Q: The target is an HTH merR-type domain-containing protein: MPSKDTYSIGEAAKIVGSTVKTIRYYDEIGLIKPSLHTEGGHRLYIAKDLWRLELISTLRFLNFGIPDIRKLMSGELGMDQALDLQIEALETQVYTLNAMLSILHQAKQHETETKASGDTRQSLGYVSSLVESLTANAERRKQFVSAKMDESRLLEGIPQEWRDRWHGTSFRK

The starting minibinder is: SPEEEAKAEIQALAEELEKILKQKNPDVDEAKNSLFRLKLAVAKSGLPPSEYVQDVIAAAFYWIGSQ

Backbone model:
Amino acid sequence: MPSKDTYSIGEAAKIVGSTVKTIRYYDEIGLIKPSLHTEGGHRLYIAKDLWRLELISTLRFLNFGIPDIRKLMSGELGMDQALDLQIEALETQVYTLNAMLSILHQAKQHETETKASGDTRQSLGYVSSLVESLTANAERRKQFVSAKMDESRLLEGIPQEWRDRWHGTSFRK
Amino acid sequence: SPEEEAKAEIQALAEELEKILKQKNPDVDEAKNSLFRLKLAVAKSGLPPSEYVQDVIAAAFYWIGSQ
């Protein structure tokens, strides 16, 4: 039977690009458990387990939270709905990160323009004023990101070269 | 050398996986087993996978996920 390969938790971590601590945690919370154990009680993973770990790692890379991953894996949450919600969440994060960078750039420029200051409390006061301006626009920011990002998408999906490989095209070597 | 041996093993595993994926009716479990043998070999090597190896791995994920 060709499906006899088993993998230690260390090997599983290497395969999926995770850590032993993380994979152990997934077992502890019941998200994914190893199908087998050694006689000494050490976790052993089979290909079925690794596939589930790969799916979980993919969703984690896309910043899905554990509760949503559970719902996706159980079928309680539909993939289309999950993607829409996560896209919006990530677009909001991008907006926030860009706003943070803008504030830092403005603060850096202000510090340079007022080089005689050197007073940390005064510089923090200026930065705080920029942050307060950002939070006042939080609702508008969310609406803008959602509308603009959705409309700007033109093409997406599996690259044509992958589809060609399924239909007889040779892989590059 | 250990590096050349690792590259040869990785190449052989990638070709095996490609052969499985190109079968008329590929077996999902066989593809998964082959994929994870390949991924482990790449990880143990510490070497960046070639373009070919990356493409075969991605193709396996796409096909297996569509089943």

All structures and binding outcomes here are computed predictions, untested by experiment.

What happens with the binder mutations K32→M and E51→Q?

A: Originally, K32 rests against target W51, and binder E51 forms a salt bridge with target R172. The mutant outperforms the starting design in silico, so both mutations carry forward. M32 lies against target K48 and W51, while Q51 has no lasting partner. Methionine plausibly suits the aromatic ring and avoids putting a positive charge beside K48, though neither mutation can be credited separately.

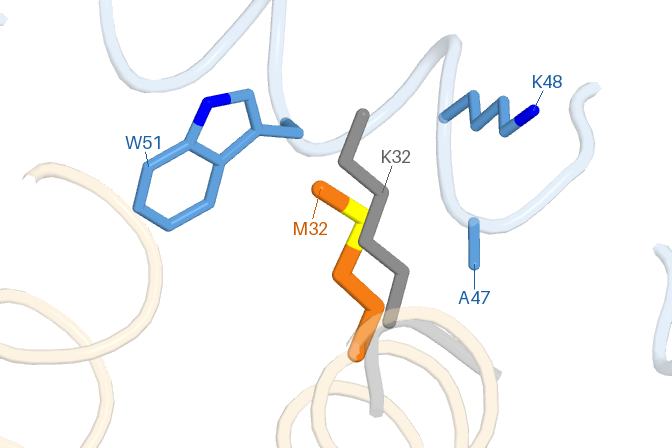
K32→M beside target A47, K48 and W51, with the old side chain in gray, the new one in orange and target residues in blue. These views use one predicted model apiece and draw its polar contacts as dashes; the discussion ignores those that don't recur across predictions.

Q: What about Q23→S, in a binder loop?

A: Q23 only grazes target R165. The mutant ties with the best design so far and is not kept. S23 makes no persistent contact, and binder R37 loses its backbone hydrogen bond to target Y7. The glutamine probably contributes little.

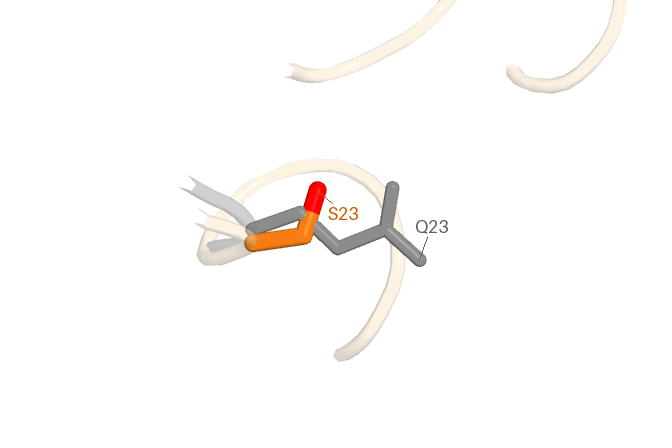
Q23→S, with no target residue near enough to draw.

Q: And L35→V, in the binder's second helix?

A: L35 brushes target W51. The prediction is essentially unchanged, so leucine stays. The shorter valine loses that touch, and contacts between binder F36 and target Y7, and binder A59 and target W162, also lapse. These losses appear tolerable.

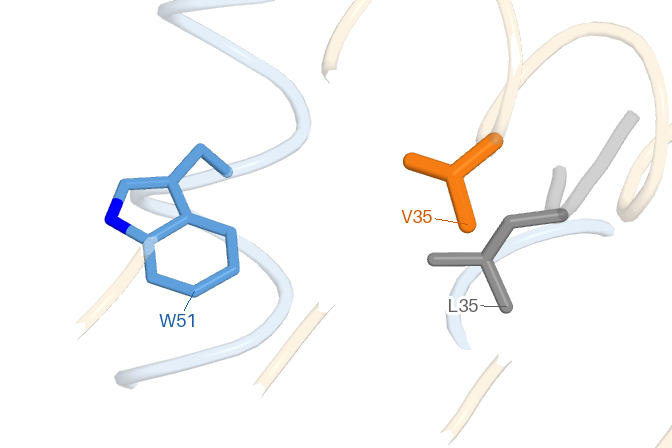
L35→V beside target W51.

Q: How does L21→F with N33→T fare?

A: L21, in the first helix, sits against target W162 and W166, while N33 skims target D5, Y7 and A47. This mutant underperforms in silico and is dropped. T33 keeps the same light contacts, but F21 leaves the tryptophans. The binder repositions, and its A59, Y62 and W63 part from target W162, I158 and W166, respectively. The rigid phenyl ring may fit poorly where leucine sits, although threonine could share the blame.

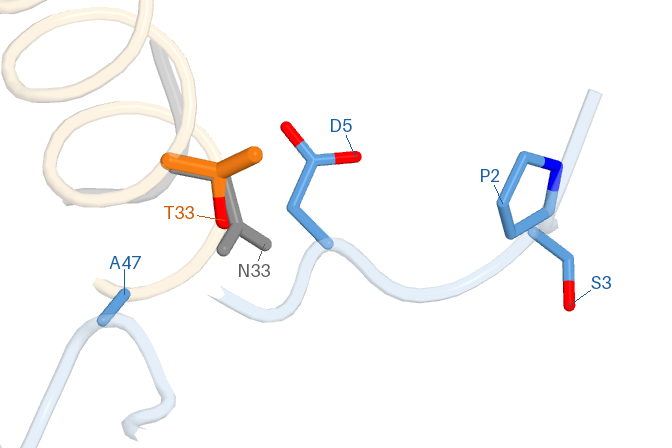
N33→T among target P2, S3, D5 and A47.

Q: What does D29→E do?

A: D29, in the second helix, lightly touches target K48. The mutant comes out level with the best design so far and is set aside. E29 finds no regular partner, and binder M32 loses contact with K48. Extending the same negative charge by a methylene seems to offer nothing here.

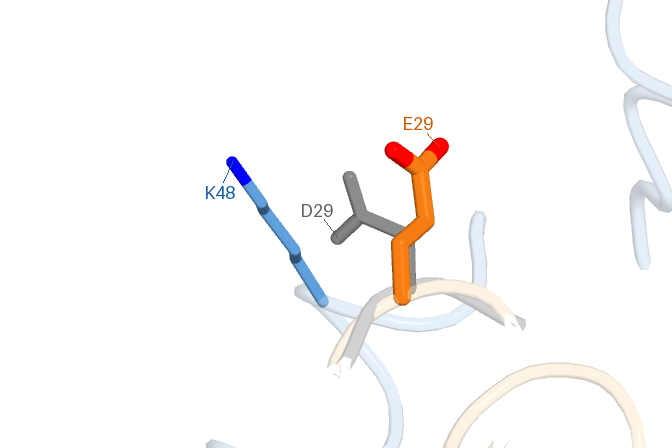
D29→E near target K48.

Q: What about I64→Y, in the third helix?

A: I64 leans on target W51. In silico, the mutant underperforms by a wide margin and is rejected. Y64 still meets W51, but binder M32 loses target K48, and binder R37 loses both its packing against target D5 and its backbone hydrogen bond to target Y7. The large ring may disturb how the neighboring helix sits.

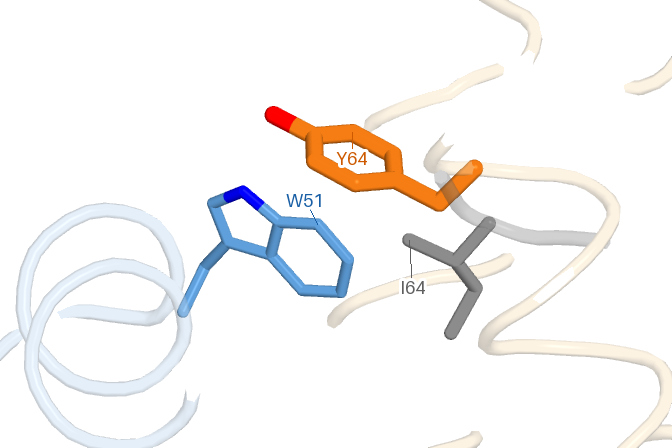
I64→Y beside target W51.

Q: And A59→W together with S66→Q?

A: Both lie in the third helix, where A59 contacts target W162 and S66 grazes target S170. The result is roughly a draw, and neither is kept. The new side chains engage nothing consistently, and the binder settles differently. Its K39 loses a hydrogen bond to the backbone of target I15, and its Y62 and W63 leave target I158 and W166. That this costs so little suggests the contacts with the target's C-terminal stretch are dispensable.

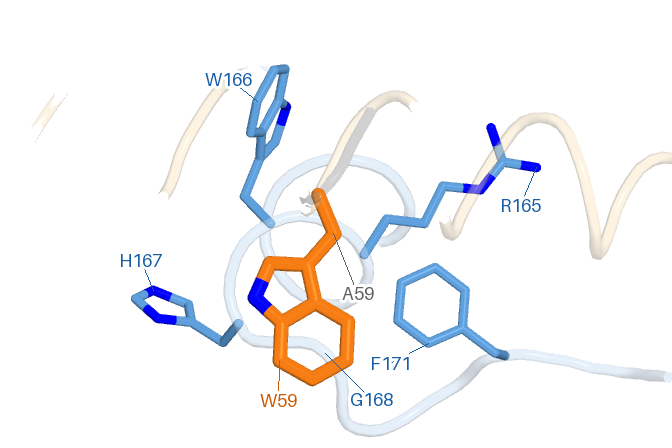
A59→W near target R165, W166, H167, G168 and F171, with the old binder overlaid on the new pose.

Q: What comes of N33→Q with F36→T?

A: N33 has only glancing contacts with target D5, Y7 and A47, but F36, in the second helix, nestles among target Y7, I15, A47, L50, W51 and E54. The mutant heavily underperforms in silico and is discarded. Q33 rests on A47, T36 reaches only Y7 and L50, and binder R37 loses its backbone hydrogen bond to Y7. A small, polar threonine probably leaves this largely hydrophobic pocket underfilled, though its effect is not isolated.

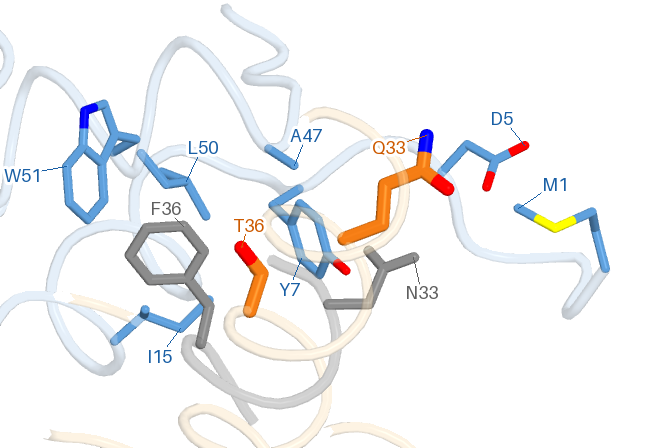
F36→T and N33→Q with target M1, D5, Y7, I15, A47, L50 and W51.

Q: How about F61→W?

A: F61 reaches from the third helix to target W51 and E54. The mutant underperforms the best design so far in silico, so phenylalanine remains. W61 keeps W51 but trades E54 for target L55. The binder moves, losing its K39 hydrogen bond to target I15 and its A59 and Y62 contacts with target W162 and I158. The larger indole may be hard to accommodate without displacing the binder.

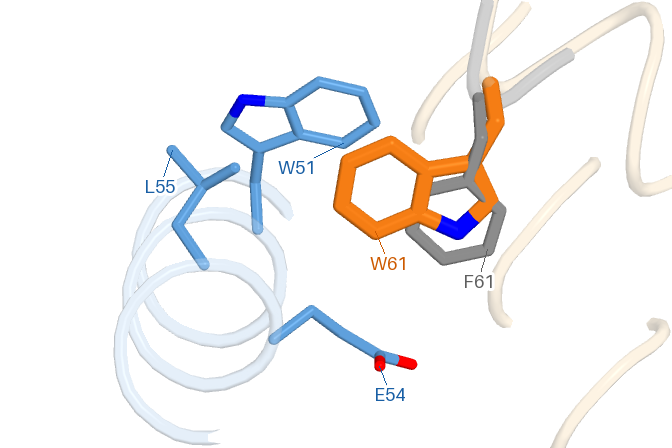
F61→W beside target W51, E54 and L55.

Q: What happens with M32→Y?

A: M32 lies along target K48 and W51. This mutant underperforms sharply in silico, and methionine is retained. Y32 keeps those neighbors and adds target A47, yet binder K39 loses its hydrogen bond to target I15, and binder W63 leaves target W166. A flexible chain may adapt to this surface better than a rigid ring, even one that touches more of it.

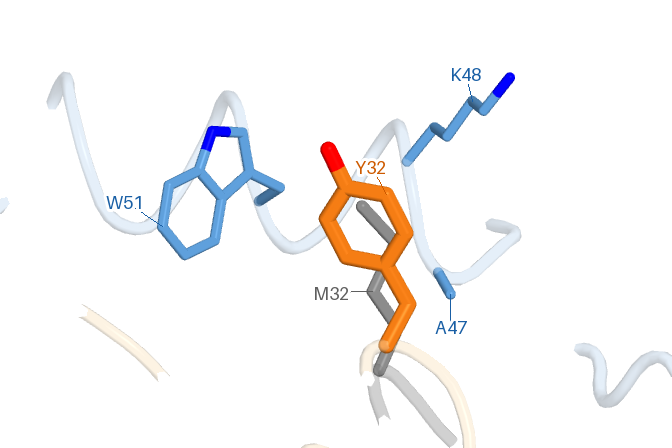
M32→Y beside target A47, K48 and W51.

Q: And F36→Y with L40→V?

A: F36 fills the pocket between target Y7 and W51, and L40, a helical turn along, covers target Y7, E11 and I15. The pair greatly underperforms in silico and is dropped. Y36 keeps the pocket contacts and adds hydrogen bonds to target E54 and the backbone of W51, while V40 no longer reaches E11. Binder R37 and K39 lose their hydrogen bonds to Y7 and I15, and binder A43 leaves target K14. Valine, shorter and less suited to helices, may be responsible, but this mutant cannot separate the two mutations.

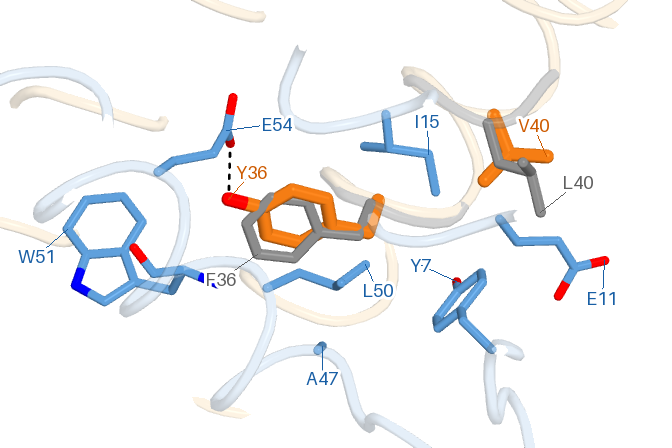
F36→Y and L40→V among target Y7, E11, I15, A47, L50, W51 and E54.

Q: What does I64→L change?

A: I64 sits against target W51. The mutant performs about as well as the best design so far, which stays in place. L64 preserves the contact, although binder K39 loses its hydrogen bond to target I15. Taken with the tyrosine result, this suggests the position prefers a moderately sized aliphatic side chain.

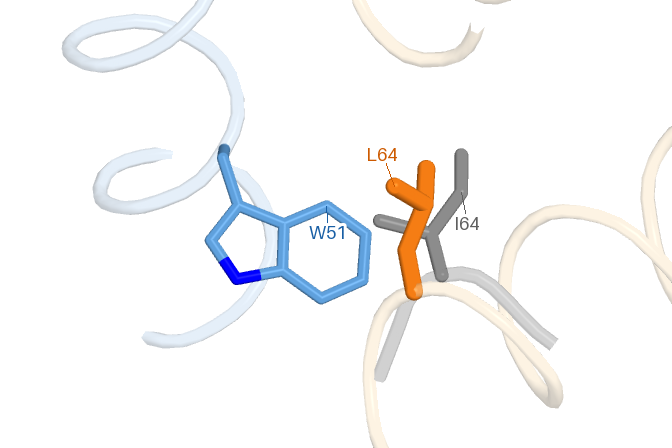
I64→L next to target W51.

Q: How does A43→P with Y62→W turn out?

A: A43, in the second helix, touches target K14, and Y62 touches target I158. The mutant underperforms severely in silico, and neither mutation is kept. Both new residues lack stable contacts, binder K44 loses its salt bridge to target E11, and binder A59 leaves target W162. Proline has no backbone amide hydrogen and may distort the helix, though the tryptophan could also contribute.

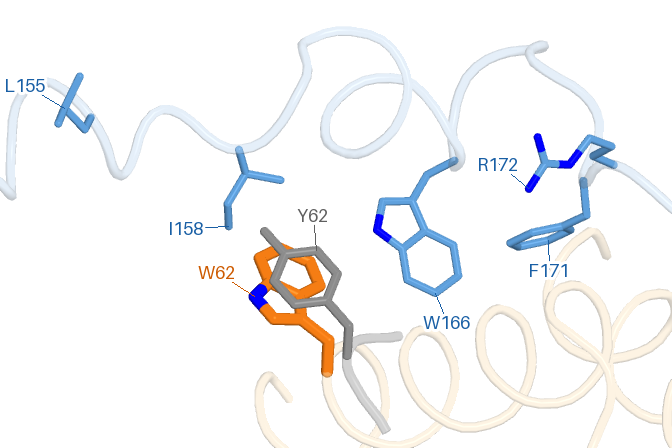
Y62→W near target L155, I158, W166, F171 and R172.

Q: What about L35→Y?

A: L35 makes only faint contact with target W51. There is no clear change in silico, so leucine stays. Y35 lies against target W51 and E54 and hydrogen-bonds to the latter. However, the binder reorients, giving up its K39 hydrogen bond to target I15 and its A59 and Y62 contacts with target W162 and I158. Gains and losses may cancel.

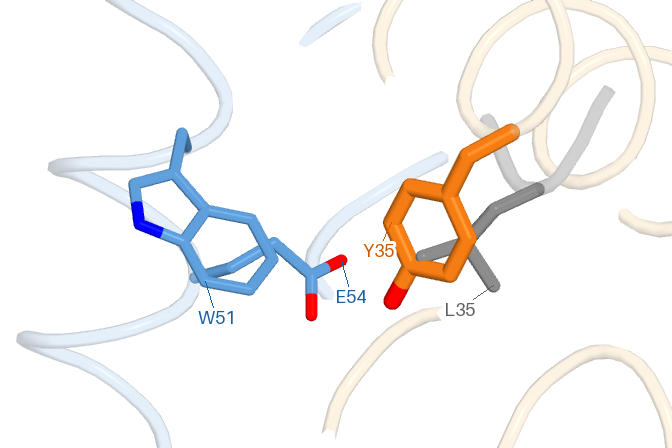
L35→Y beside target W51 and E54.

Q: And L40→W?

A: L40 covers target Y7, E11 and I15. In silico, this mutant outperforms the best design so far and takes its place. W40 keeps those contacts and extends to target K4 and K14. Binder R37 gains a hydrogen bond to the backbone of K4 while ceasing to pack against target D5. Binder K39 loses its hydrogen bond to I15, and binder K44 its salt bridge to E11. The broad indole probably more than repays these losses by covering both the hydrophobic patch and the nonpolar stems of the lysines.

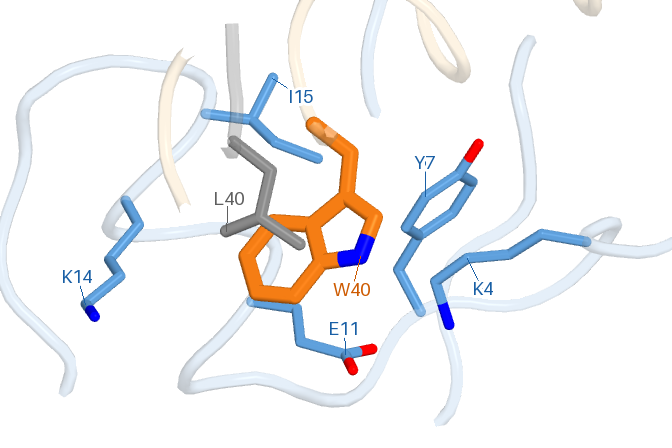
L40→W among target K4, Y7, E11, K14 and I15.

Q: What comes of A59→H with Y62→I?

A: In the design carrying W40, neither A59 nor Y62 consistently touches the target. The mutant roughly matches that design and is not adopted. H59 and I62 are likewise unengaged, while binder R37 picks up a contact with target S3. This part of the third helix now seems to matter little.

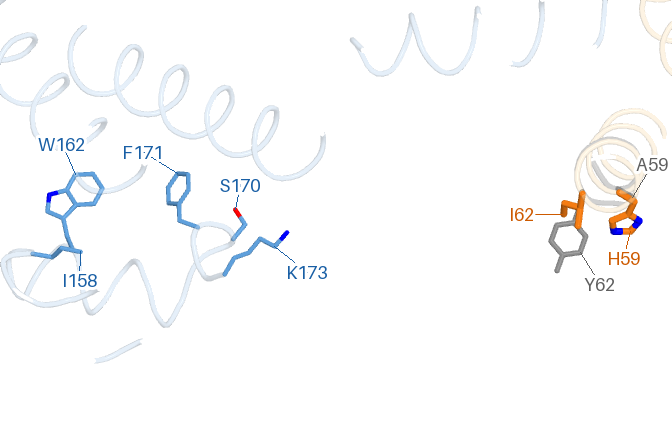
Y62→I and A59→H near target I158, W162, S170, F171 and K173.

Q: How about F36→M with V56→L?

A: F36 occupies its pocket, while V56, in the third helix, has no regular target partner. The mutant underperforms in silico and is set aside. M36 retains target Y7, A47, L50 and W51 but misses I15 and E54. L56 remains unengaged, and binder L35 loses contact with W51. Methionine probably fills the pocket less completely than an aromatic ring, though an effect of L56 cannot be excluded.

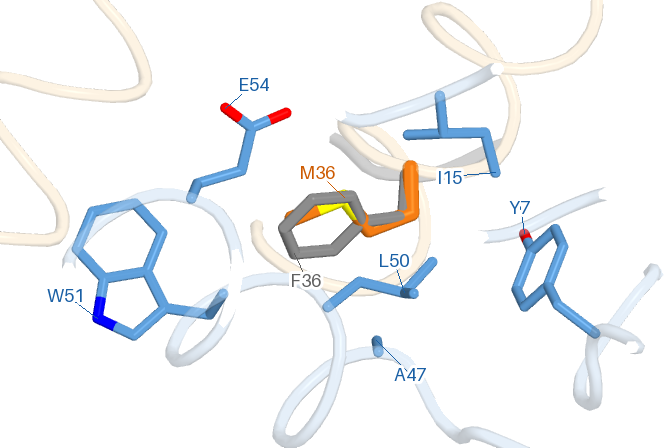
F36→M among target Y7, I15, A47, L50, W51 and E54.

Q: And F36→Y with A59→M?

A: F36 has the same pocket neighbors, and A59 has no settled contact. This mutant is on a par with the best design so far, which is retained. Y36 keeps the pocket contacts and forms hydrogen bonds to target E54, to the backbone of target W51 and, through its own backbone, to target Y7. M59 finds no partner. The new bonds may merely offset the cost of burying a hydroxyl. This tolerance of tyrosine points toward valine as the problem in the earlier pairing, although the background now includes W40.

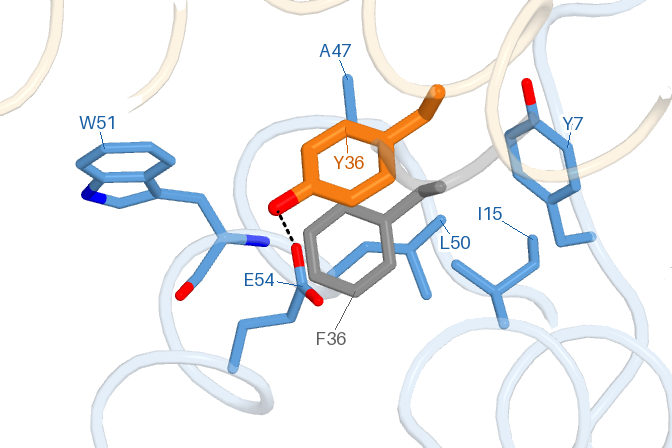
F36→Y among target Y7, I15, A47, L50, W51 and E54.

Q: What happens with I10→T and W40→L?

A: I10, in the first helix, has no persistent target contact, while W40 spans target K4, Y7, E11, K14 and I15. The mutant underperforms in silico and is not kept. T10 is also unengaged, and L40 gives up K4 and K14. As the binder repositions, its R37 exchanges the K4 hydrogen bond for packing against target D5, and its K39 and K44 regain their bonds to I15 and E11. This mirrors L40→W and supports the value of tryptophan, though threonine might also affect the binder's fold.

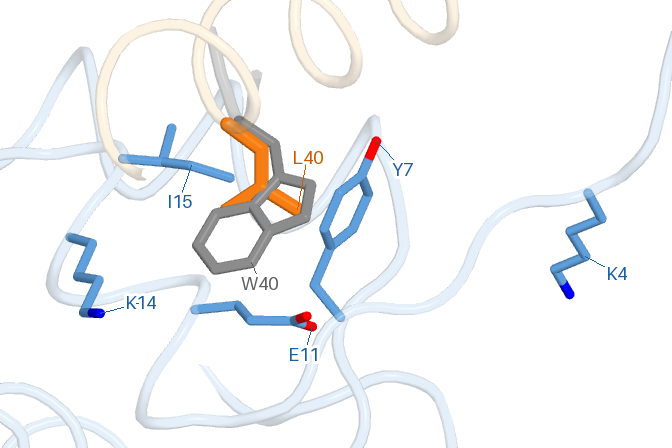
W40→L among target K4, Y7, E11, K14 and I15.

Q: Which design is best overall?

A: The one carrying K32→M, L40→W and E51→Q far outperforms the starting design in silico, and its interface is predicted with confidence. Its sequence is: SPEEEAKAEIQALAEELEKILKQKNPDVDEAMNSLFRLKWAVAKSGLPPSQYVQDVIAAAFYWIGSQ

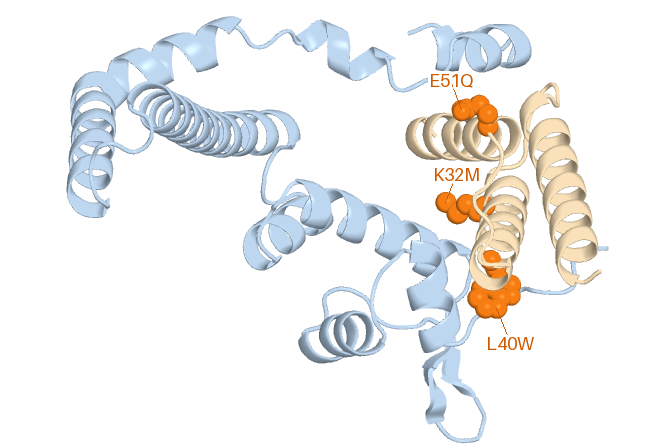
The whole final complex, with the target in pale blue, the binder in pale orange and side chains that differ from the start as orange spheres.

Q: What does this target want from a binder?

A: The predictions favor an interface carried by the binder's second helix. Position 36 is best served by an aromatic ring, phenylalanine or tyrosine, in the pocket lined by target Y7, I15, A47, L50, W51 and E54. Position 40 favors tryptophan, reaching across to target K4 and K14. Around target W51, the preferred binder residues are a flexible methionine at 32, phenylalanine at 61 and isoleucine or leucine at 64, with 35 more permissive. Binder D29, R37 and K39 add modeled salt bridges to target K48, D5 and E54, respectively, and the small A43 rests against target K14.

The predictions disfavor tyrosine at binder positions 32 and 64, and tryptophan at 61. Paired mutations also caution, less conclusively, against smaller nonaromatic residues at 36, valine at 40, proline at 43 and phenylalanine at 21. Contacts with the target's C-terminal stretch appear optional, and an extra hydrogen bond seems to count for less than a well-fitted hydrophobic side chain.